User: How can a small helical protein hold a surface made mostly of proline-rich loops and small serines and threonines, with only a few greasy or acidic side chains to grip? The target is ubiquitin-conjugating enzyme E2 6 from Puccinia, and the binder is an 82-residue minibinder.
Target sequence: MASKQAQKRLMKEHAEITKSPPPFIIARPKETNILEWHYILRGPPDTPYFGGEYWGTVTFPPEYPFRPPGIVMMTPSGRFQPAYKICTSMSDYHPDSWNPAWGVSSILTGLLSFMVTDEVATGAVSCSSADRRHYAKASHAHNAANLTFKTIFPEYSNPAKMVDLPNMG
Starting binder sequence: MRSFAEIIDENRDEFRRMPKSDRFMLRAVARRADRSGGRSPSSLDALIALLAILIRRAKRRGRDTSLLIDLLRHAIDFIRRR

Predicted starting complex, target first:
């Protein structure tokens, strides 16, 4: 039930992020719901997430861009509790700090920047770097076995091969 | 007009003192903005959002923010000219 403003804005953002994807990020809306976006983050070099593939959702309110989205990571990472909302300055936990100029690219760039630090926030978990590397190794198999992931990202769903994103930095 | 990569190169010593993950993220996001020639609103908005995060992080850790502020001013100047 997207407002006309939210639908127009998110269609424009989809075209922009497809033409010029941010580094280590791909995102697209669900075909049946422009407010439900799915993303893949790839772990950058020199982090315990390197080699990992981290799938989740950004759920936009009908009032977007005037209210922030909710952010969830589904793939186990050792950084965020799977399926729990992640608290960032660009999420619905912090509506007072939301900037309506922020779009999908800004939100996901911020999420990845936060992920690679040890900063504490709601939805974050603590574990060793060795555990995080273990989750990174298991991440593709987790995603490729999921029906929703296969539907949204069929080109990334071959269980035998983790395909690189268009912009790997 | 200088690219974001040129500003980083002119300030290599300060840049190299940043945490490795921050350096990697900043370089990759700045390169995306440079490839658009500053014409992509989403690439500039993402760079500005990252710079705000990095400035806050640097301040919490008592680190120099001069390069990050210079990059932020440069990105804002691009937006004001549109």
């Amino acid at each position: 039930m997207a407002s006309k403003q939210a639908q127009k804005r998110l269609m424009k953002e989809h075209a922009e992020i497809t033409k010029s994807p941010p580094p280590f990020i791909i995102a697209r809306p669900k075909e049946t719901n422009i407010l439900e976006w799915h993303y893949i983050l790839r772990g950058p070099p020199d982090t315990p997430y390197f080699g990992g593939e981290y799938w989740g959702t950004v759920t936009f309110p009908p009032e977007y861009p005037f209210r922030p989205p909710g952010i969830v990571m589904m793939t186990p990472s050792g950084r965020f509790q799977p399926a729990y909302k992640i608290c960032t300055s660009m999420s619905d936990y912090h509506p007072d700090s939301w900037n309506p100029a922020w779009g999908v690219s800004s939100i996901l760039t911020g999420l990845l920047s936060f992920m690679v630090t040890d900063e504490v926030a709601t939805g974050a978990v603590s574990c060793s770097s060795a555990d995080r590397r273990h989750y990174a190794k298991a991440s593709h198999a987790h995603n490729a076995a999921n029906l929703t992931f296969k539907t949204i990202f069929p080109e990334y769903s071959n269980p035998a091969k983790m395909v690189d994103l268009p912009n790997m930095g | 007009m200088r690219s974001f990569a040129e500003i980083i190169d002119e300030n290599r010593d300060e840049f190299r003192r940043m945490p490795k993950s921050d350096r990697f993220m900043l370089r990759a996001v700045a390169r995306r903005a440079d490839r658009s020639g500053g014409r992509s609103p989403s690439s500039l908005d993402a760079l500005i959002a990252l710079l705000a995060i990095l400035i806050r992080r640097a301040k919490r850790r008592g680190r120099d923010t001069s390069l990050l502020i210079d990059l932020l001013r440069h990105a804002i100047d691009f937006i004001r000219r549109r």

Model: The site asks for two things at once: close-fitting nonpolar contact with the prolines, and well-placed polar groups for the serines and acids. In the starting model, helix 3 of the binder lies along the target's Pro21–Phe24 and Pro44–Pro45 loops, while helix 4 runs past Ser105, Ser106, Gly110, Ser113 and Glu119. Structures and outcomes here are all computed, not measured: the effect of each mutation is inferred from how a structure prediction model scores the interface. Whether any of these designs really binds is unknown.

User: Start with Ser43Gln, near the beginning of helix 4. What does it do?

Model: Ser43 has no steady contact with the target. Gln43 is predicted to weaken binding, so the starting design remains the template. The longer side chain does gain a hydrogen bond to the target's Ser20, so the contacts don't explain the loss.

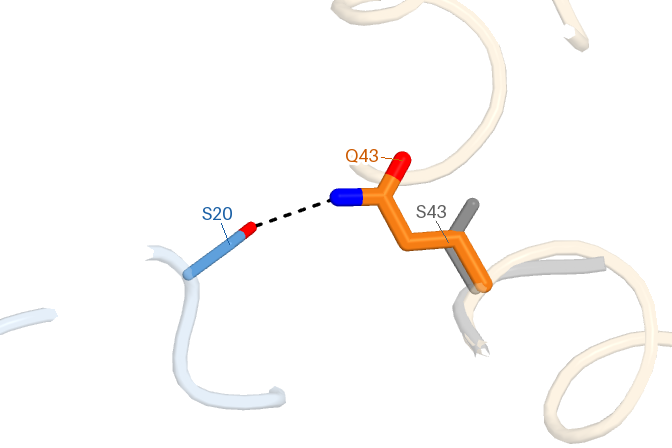
Ser43Gln near the target's Ser20, with the old side chain in gray, the new one in orange and the target in blue. Each close-up shows one of several predicted models, with close polar atoms joined by dashes; a bond that most other predictions lack is treated as absent in the text.

User: What about Ala28Tyr on helix 3?

Model: Ala28 sits against the target's Pro23 and Gly169. The mutation is predicted to be strongly deleterious, and the template stays as it is. The model can't place the variant reliably, so there are no new contacts to read. A plausible reason is size: a large aromatic ring has to fit where a methyl group sat.

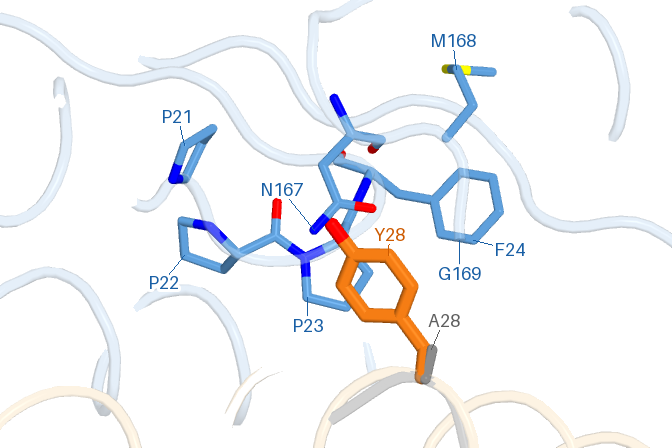
Ala28Tyr laid onto the earlier design's pose, near the target's Pro23, Phe24 and Gly169.

User: Now a double variant, Phe24Glu/Arg57Leu. What do those two residues do beforehand?

Model: The binder's Phe24, on helix 3, covers the target's Phe24, Pro44 and Pro45. Arg57, on helix 4, hydrogen-bonds to the target's Ser113, touches Thr117 and forms a salt bridge with Glu119. The variant comes out far behind in the prediction and isn't carried forward. Again the pose is unreliable. Glu puts a charge among nonpolar groups and Leu can't form a salt bridge, but this pair can't show which change matters more.

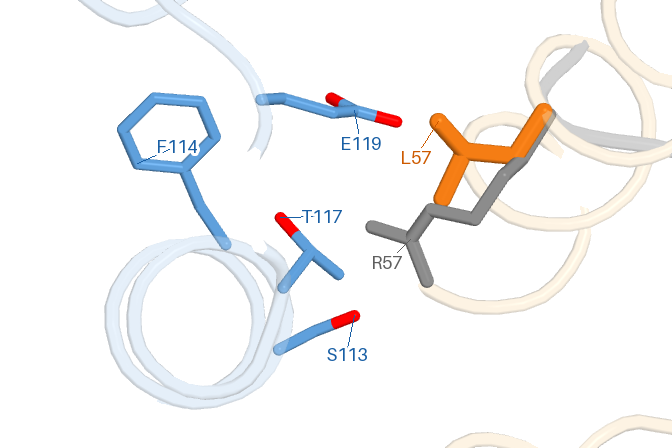
Arg57Leu laid onto the earlier design's pose, near the target's Ser113, Thr117 and Glu119.

User: Next is Met25Leu, also on helix 3. How does it compare?

Model: Met25 rests on the target's Leu112. With Leu there, the modelled interaction gets stronger, and Leu25 joins the template. It keeps Leu112 and also reaches the target's Ser113. Perhaps the branched, more compact side chain fills this spot better.

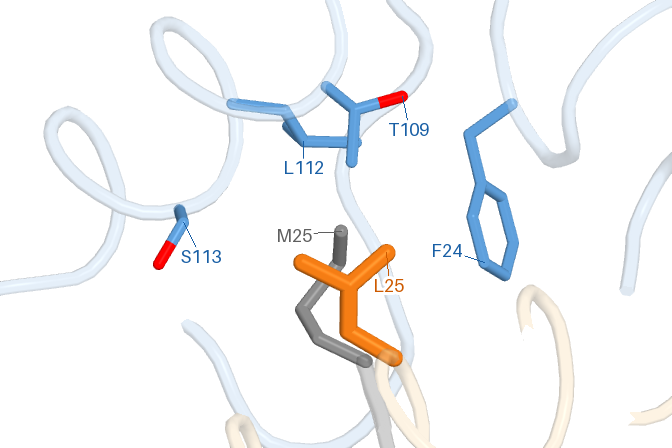
Met25Leu beside the target's Leu112 and Ser113.

User: On that template, consider Arg32Ala/Ser43Gln/Asp45Gln. What is at stake?

Model: Arg32, on helix 3, hydrogen-bonds to the target's Ser20, Pro21 and Ser105 and lies against Pro21 and Pro22. Ser43 still has no steady contact, and Asp45 hydrogen-bonds to Ser106 through its own backbone. The triple variant is predicted to strengthen binding, and all three mutations enter the template. Ala32 now touches the target's Pro23, while Gln43 contacts Ser20 and hydrogen-bonds to the backbone of Pro21. Gln45 keeps the backbone bond, and the binder's Pro41 and Ser42 now meet Glu16. Removing the long Arg may leave room for Gln43, but the three effects can't be separated.

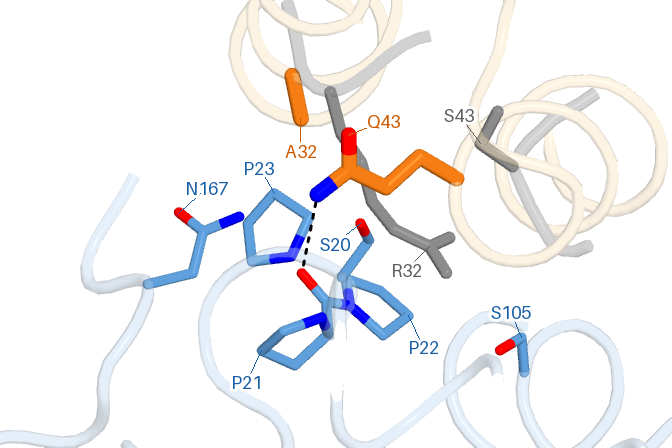
Arg32Ala and Ser43Gln near the target's Ser20, Pro21, Pro22 and Pro23.

User: What happens with Leu50Phe/Arg56Ser on helix 4?

Model: Leu50 makes only slight contact with the target's Thr109 and Ser113, and Arg56 only grazes Ser89. Together the mutations are predicted to weaken binding by a large margin, so neither is kept. Phe50 presses more fully on Thr109 and Ser113, but Leu25 loses both Leu112 and Ser113 and turns to Pro44. Ser56 has no steady contact. The bulkier ring may be what displaces Leu25, though Arg56Ser can't be ruled out as a contributor.

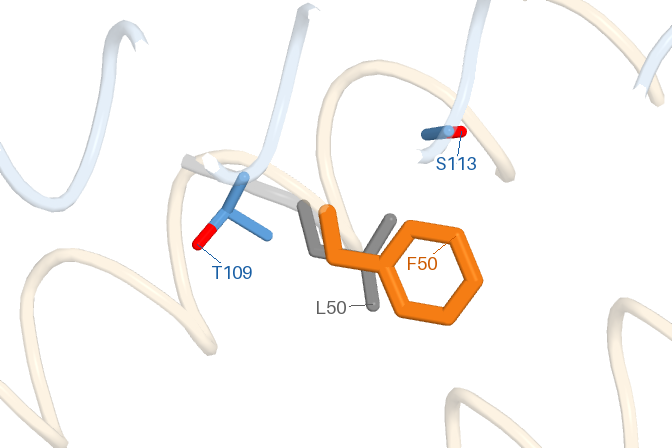
Leu50Phe beside the target's Thr109 and Ser113.

User: Then Ala49Asp, in the middle of helix 4?

Model: Ala49 lies on the target's Ser106. The mutation is predicted to be highly deleterious, leaving the template unchanged. Asp49 does hydrogen-bond to the target's Trp102 and Ser106. Elsewhere, though, the binder's Ser42 loses its hydrogen bonds to Ser20 and Ser105, and Pro41 loses Glu16. The likely cost is fitting a larger, charged group into a spot that held a methyl.

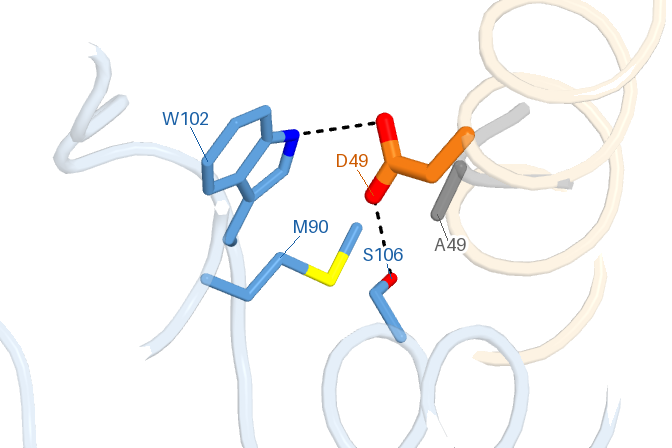
Ala49Asp near the target's Trp102 and Ser106.

User: How does Ala46Val/Arg57Lys fare?

Model: Ala46, on helix 4, touches the target's Pro22 and Thr109. Arg57 hydrogen-bonds to Ser113, both side chain and backbone, and pairs with Glu119. This variant falls far behind the template in the prediction and is dropped. Val46 trades Pro22 for Ser105, while Lys57 touches only Thr117. Lys keeps the positive charge, yet in the model it makes neither the bond to Ser113 nor the salt bridge, so charge alone may not be enough here. The share due to Val46 is unknown.

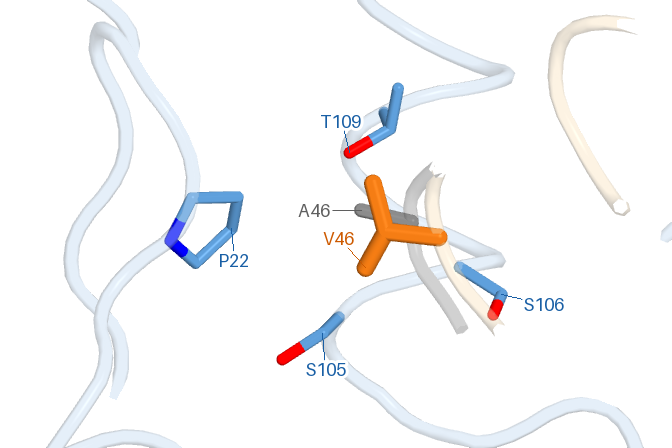
Ala46Val near the target's Pro22, Ser105 and Thr109.

User: Next, Leu25Met/Gln43Leu/Arg57Tyr. One of these restores an original residue.

Model: Yes, Met25. In the template, Leu25 covers the target's Leu112 and Ser113, Gln43 contacts Ser20 and the backbone of Pro21, and Arg57 holds Ser113 and Glu119. The triple variant is predicted to be deleterious, so the template stands. Met25 keeps only Leu112. Leu43 touches Ser20 and Pro22 without a hydrogen bond, and Tyr57 touches Thr117 and Glu119. A neutral Tyr can't form Arg's salt bridge, which probably contributes, but the blame can't be divided.

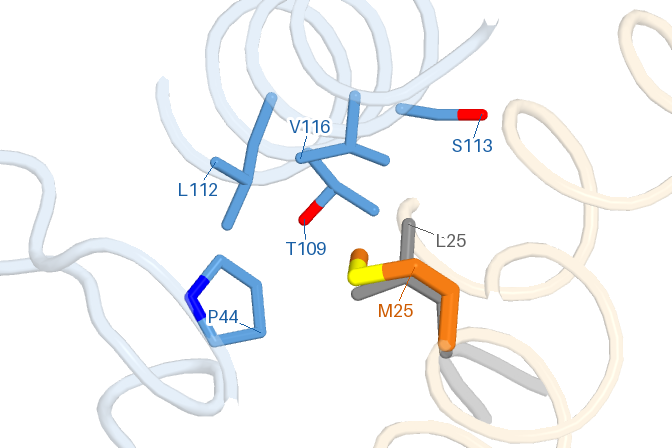
Leu25Met beside the target's Leu112 and Ser113.

User: Can Arg57Leu be judged by itself?

Model: Here it can, because it is the only mutation. Arg57 starts with its hydrogen bonds to the target's Ser113 and its salt bridge to Glu119. Leu is predicted to weaken binding greatly, and Arg57 stays. Leu57 only skims Thr117 and Glu119. New hydrogen bonds from the binder's Ser40 and Gln43 to Ser20 don't make up for it, probably because a nonpolar side chain leaves Glu119 without a charged partner.

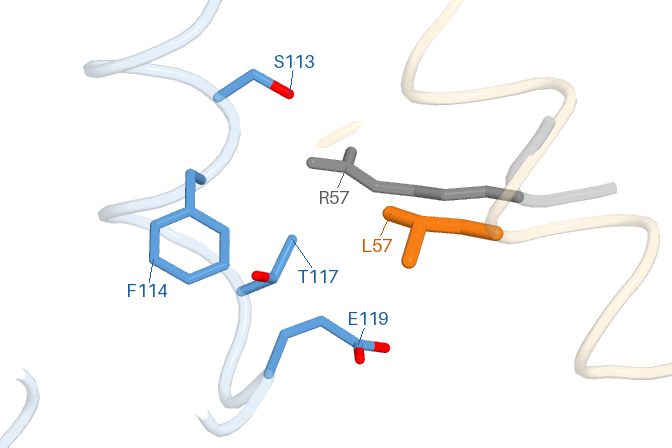
Arg57Leu near the target's Ser113, Thr117 and Glu119.

User: And Ala49Val, a modest increase in size?

Model: Ala49 again starts on the target's Ser106. Despite the small change, the modelled interaction gets much weaker, and Ala49 is retained. Val49 touches both Trp102 and Ser106, so more contact does not mean a better prediction here. As Val is uncharged, size looks like the likelier problem at this position.

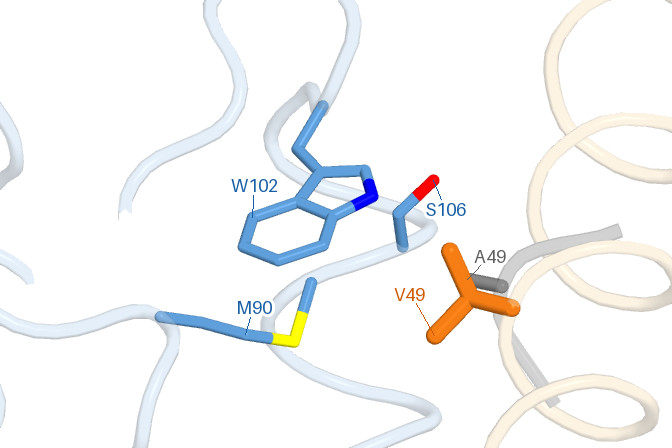
Ala49Val near the target's Trp102 and Ser106.

User: What about Lys20Ser/Val29Ile/Arg57Tyr?

Model: Lys20, on helix 3, lies against the target's Asp46, Val29 touches Pro23, and Arg57 makes its usual bonds to Ser113 and Glu119. The combination comes out far behind in the prediction, and none of it is adopted. Ser20 has only a faint contact with Asp46, Ile29 still touches Pro23, and Tyr57 reaches Thr117 and Glu119 without a hydrogen bond or salt bridge. Losing positive charge near two acids is a reasonable suspicion, but the mutations aren't tested separately.

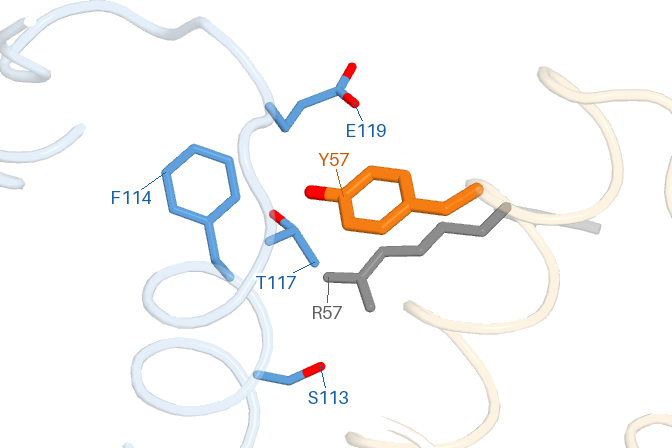
Arg57Tyr near the target's Ser113, Thr117 and Glu119.

User: Now Ala28Met/Ala49Ile/Leu50Ala?

Model: Ala28 touches the target's Pro23, Ala49 touches Ser106, and Leu50 lightly meets Thr109 and Ser113. This variant is predicted to be severely deleterious, and the template is untouched. No reliable pose emerges, so the new contacts can't be described. Extra bulk at positions 28 and 49 is a likely contributor, while the part played by Ala50 remains open.

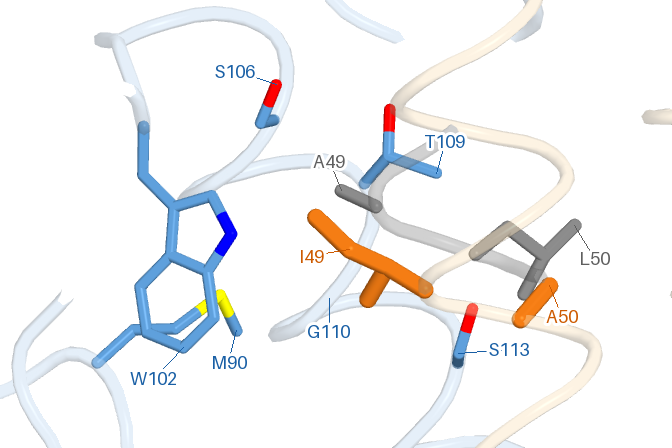
Ala49Ile and Leu50Ala near the target's Ser106, Thr109 and Ser113.

User: How about Phe24Ile/Val29Ser on helix 3?

Model: The binder's Phe24 covers the target's Phe24, Pro44 and Pro45, and Val29 touches Pro23. The pair comes out ahead in the prediction and becomes part of the template. Ile24 now contacts Pro45 and Asp46, and Ser29 only brushes Pro23. Around them, Leu25 gains Pro44, while Ala28 gains the target's Phe24 and Gly169. Smaller side chains may let neighbouring residues sit closer, though neither mutation can be credited alone.

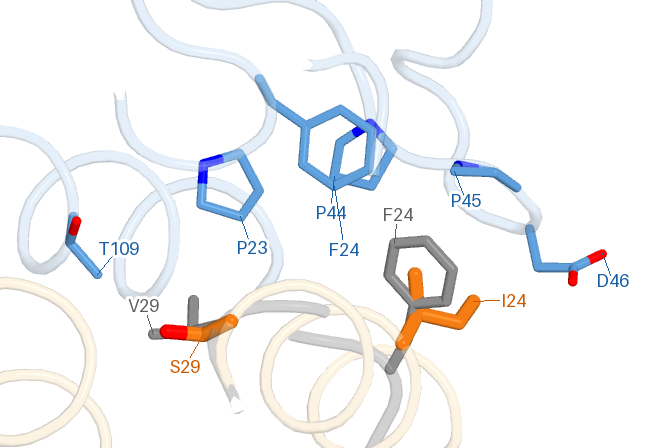
Phe24Ile and Val29Ser near the target's Pro23, Phe24, Pro45 and Asp46.

User: Last, Pro41Ala at the start of helix 4?

Model: Pro41 rests on the target's Glu16. Replacing it is predicted to be neutral, so the template keeps Pro41. Ala41 hardly meets Glu16, which suggests that this contact adds little.

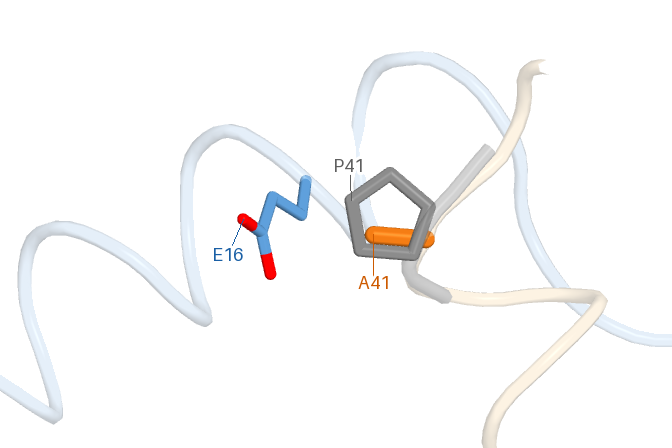
Pro41Ala beside the target's Glu16.

User: Which design is best overall, then?

Model: It is the template from the Phe24Ile/Val29Ser step, which also carries Met25Leu, Arg32Ala, Ser43Gln and Asp45Gln. Its binding is predicted to be much stronger than that of the starting design, with a confidently modelled interface.
Final binder sequence: MRSFAEIIDENRDEFRRMPKSDRILLRASARAADRSGGRSPSQLQALIALLAILIRRAKRRGRDTSLLIDLLRHAIDFIRRR

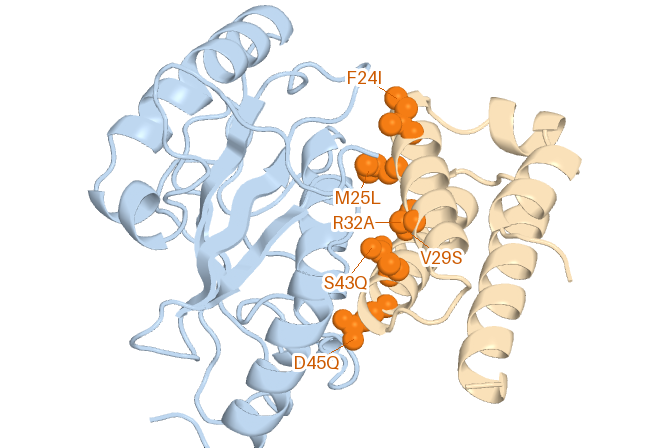
The whole final complex, with the target in pale blue, the binder in pale orange and the side chains that differ from the start as orange spheres.

User: So what does this target want from a binder?

Model: The predictions favor Arg at binder position 57 most clearly. It bonds to the target's Ser113 and Glu119, Leu alone costs a lot, and the variants containing Lys or Tyr there also fall behind. They favor a small residue at 49, against Ser106, where both Asp and Val do badly alone. Ala28 also looks best left small: Tyr is strongly disfavored, and Met appears only in a poor combination.

At position 25, a compact nonpolar Leu against Leu112 and Ser113 is preferred to Met. Ile24 suits the edge formed by Pro45 and Asp46, at least alongside Ser29, whereas a Glu at 24 appears only in a failing pair. Gln43 depends on its surroundings: it is unfavorable alone in the starting design, but part of a favorable set with Ala32 and Gln45. Position 41 seems tolerant.

What to avoid, then, is bulk where helix 4 runs close to Ser106, and the loss of Arg57's partners. Nor should added contacts be taken as proof of a better design, since several variants here gain them and are still predicted to bind less well.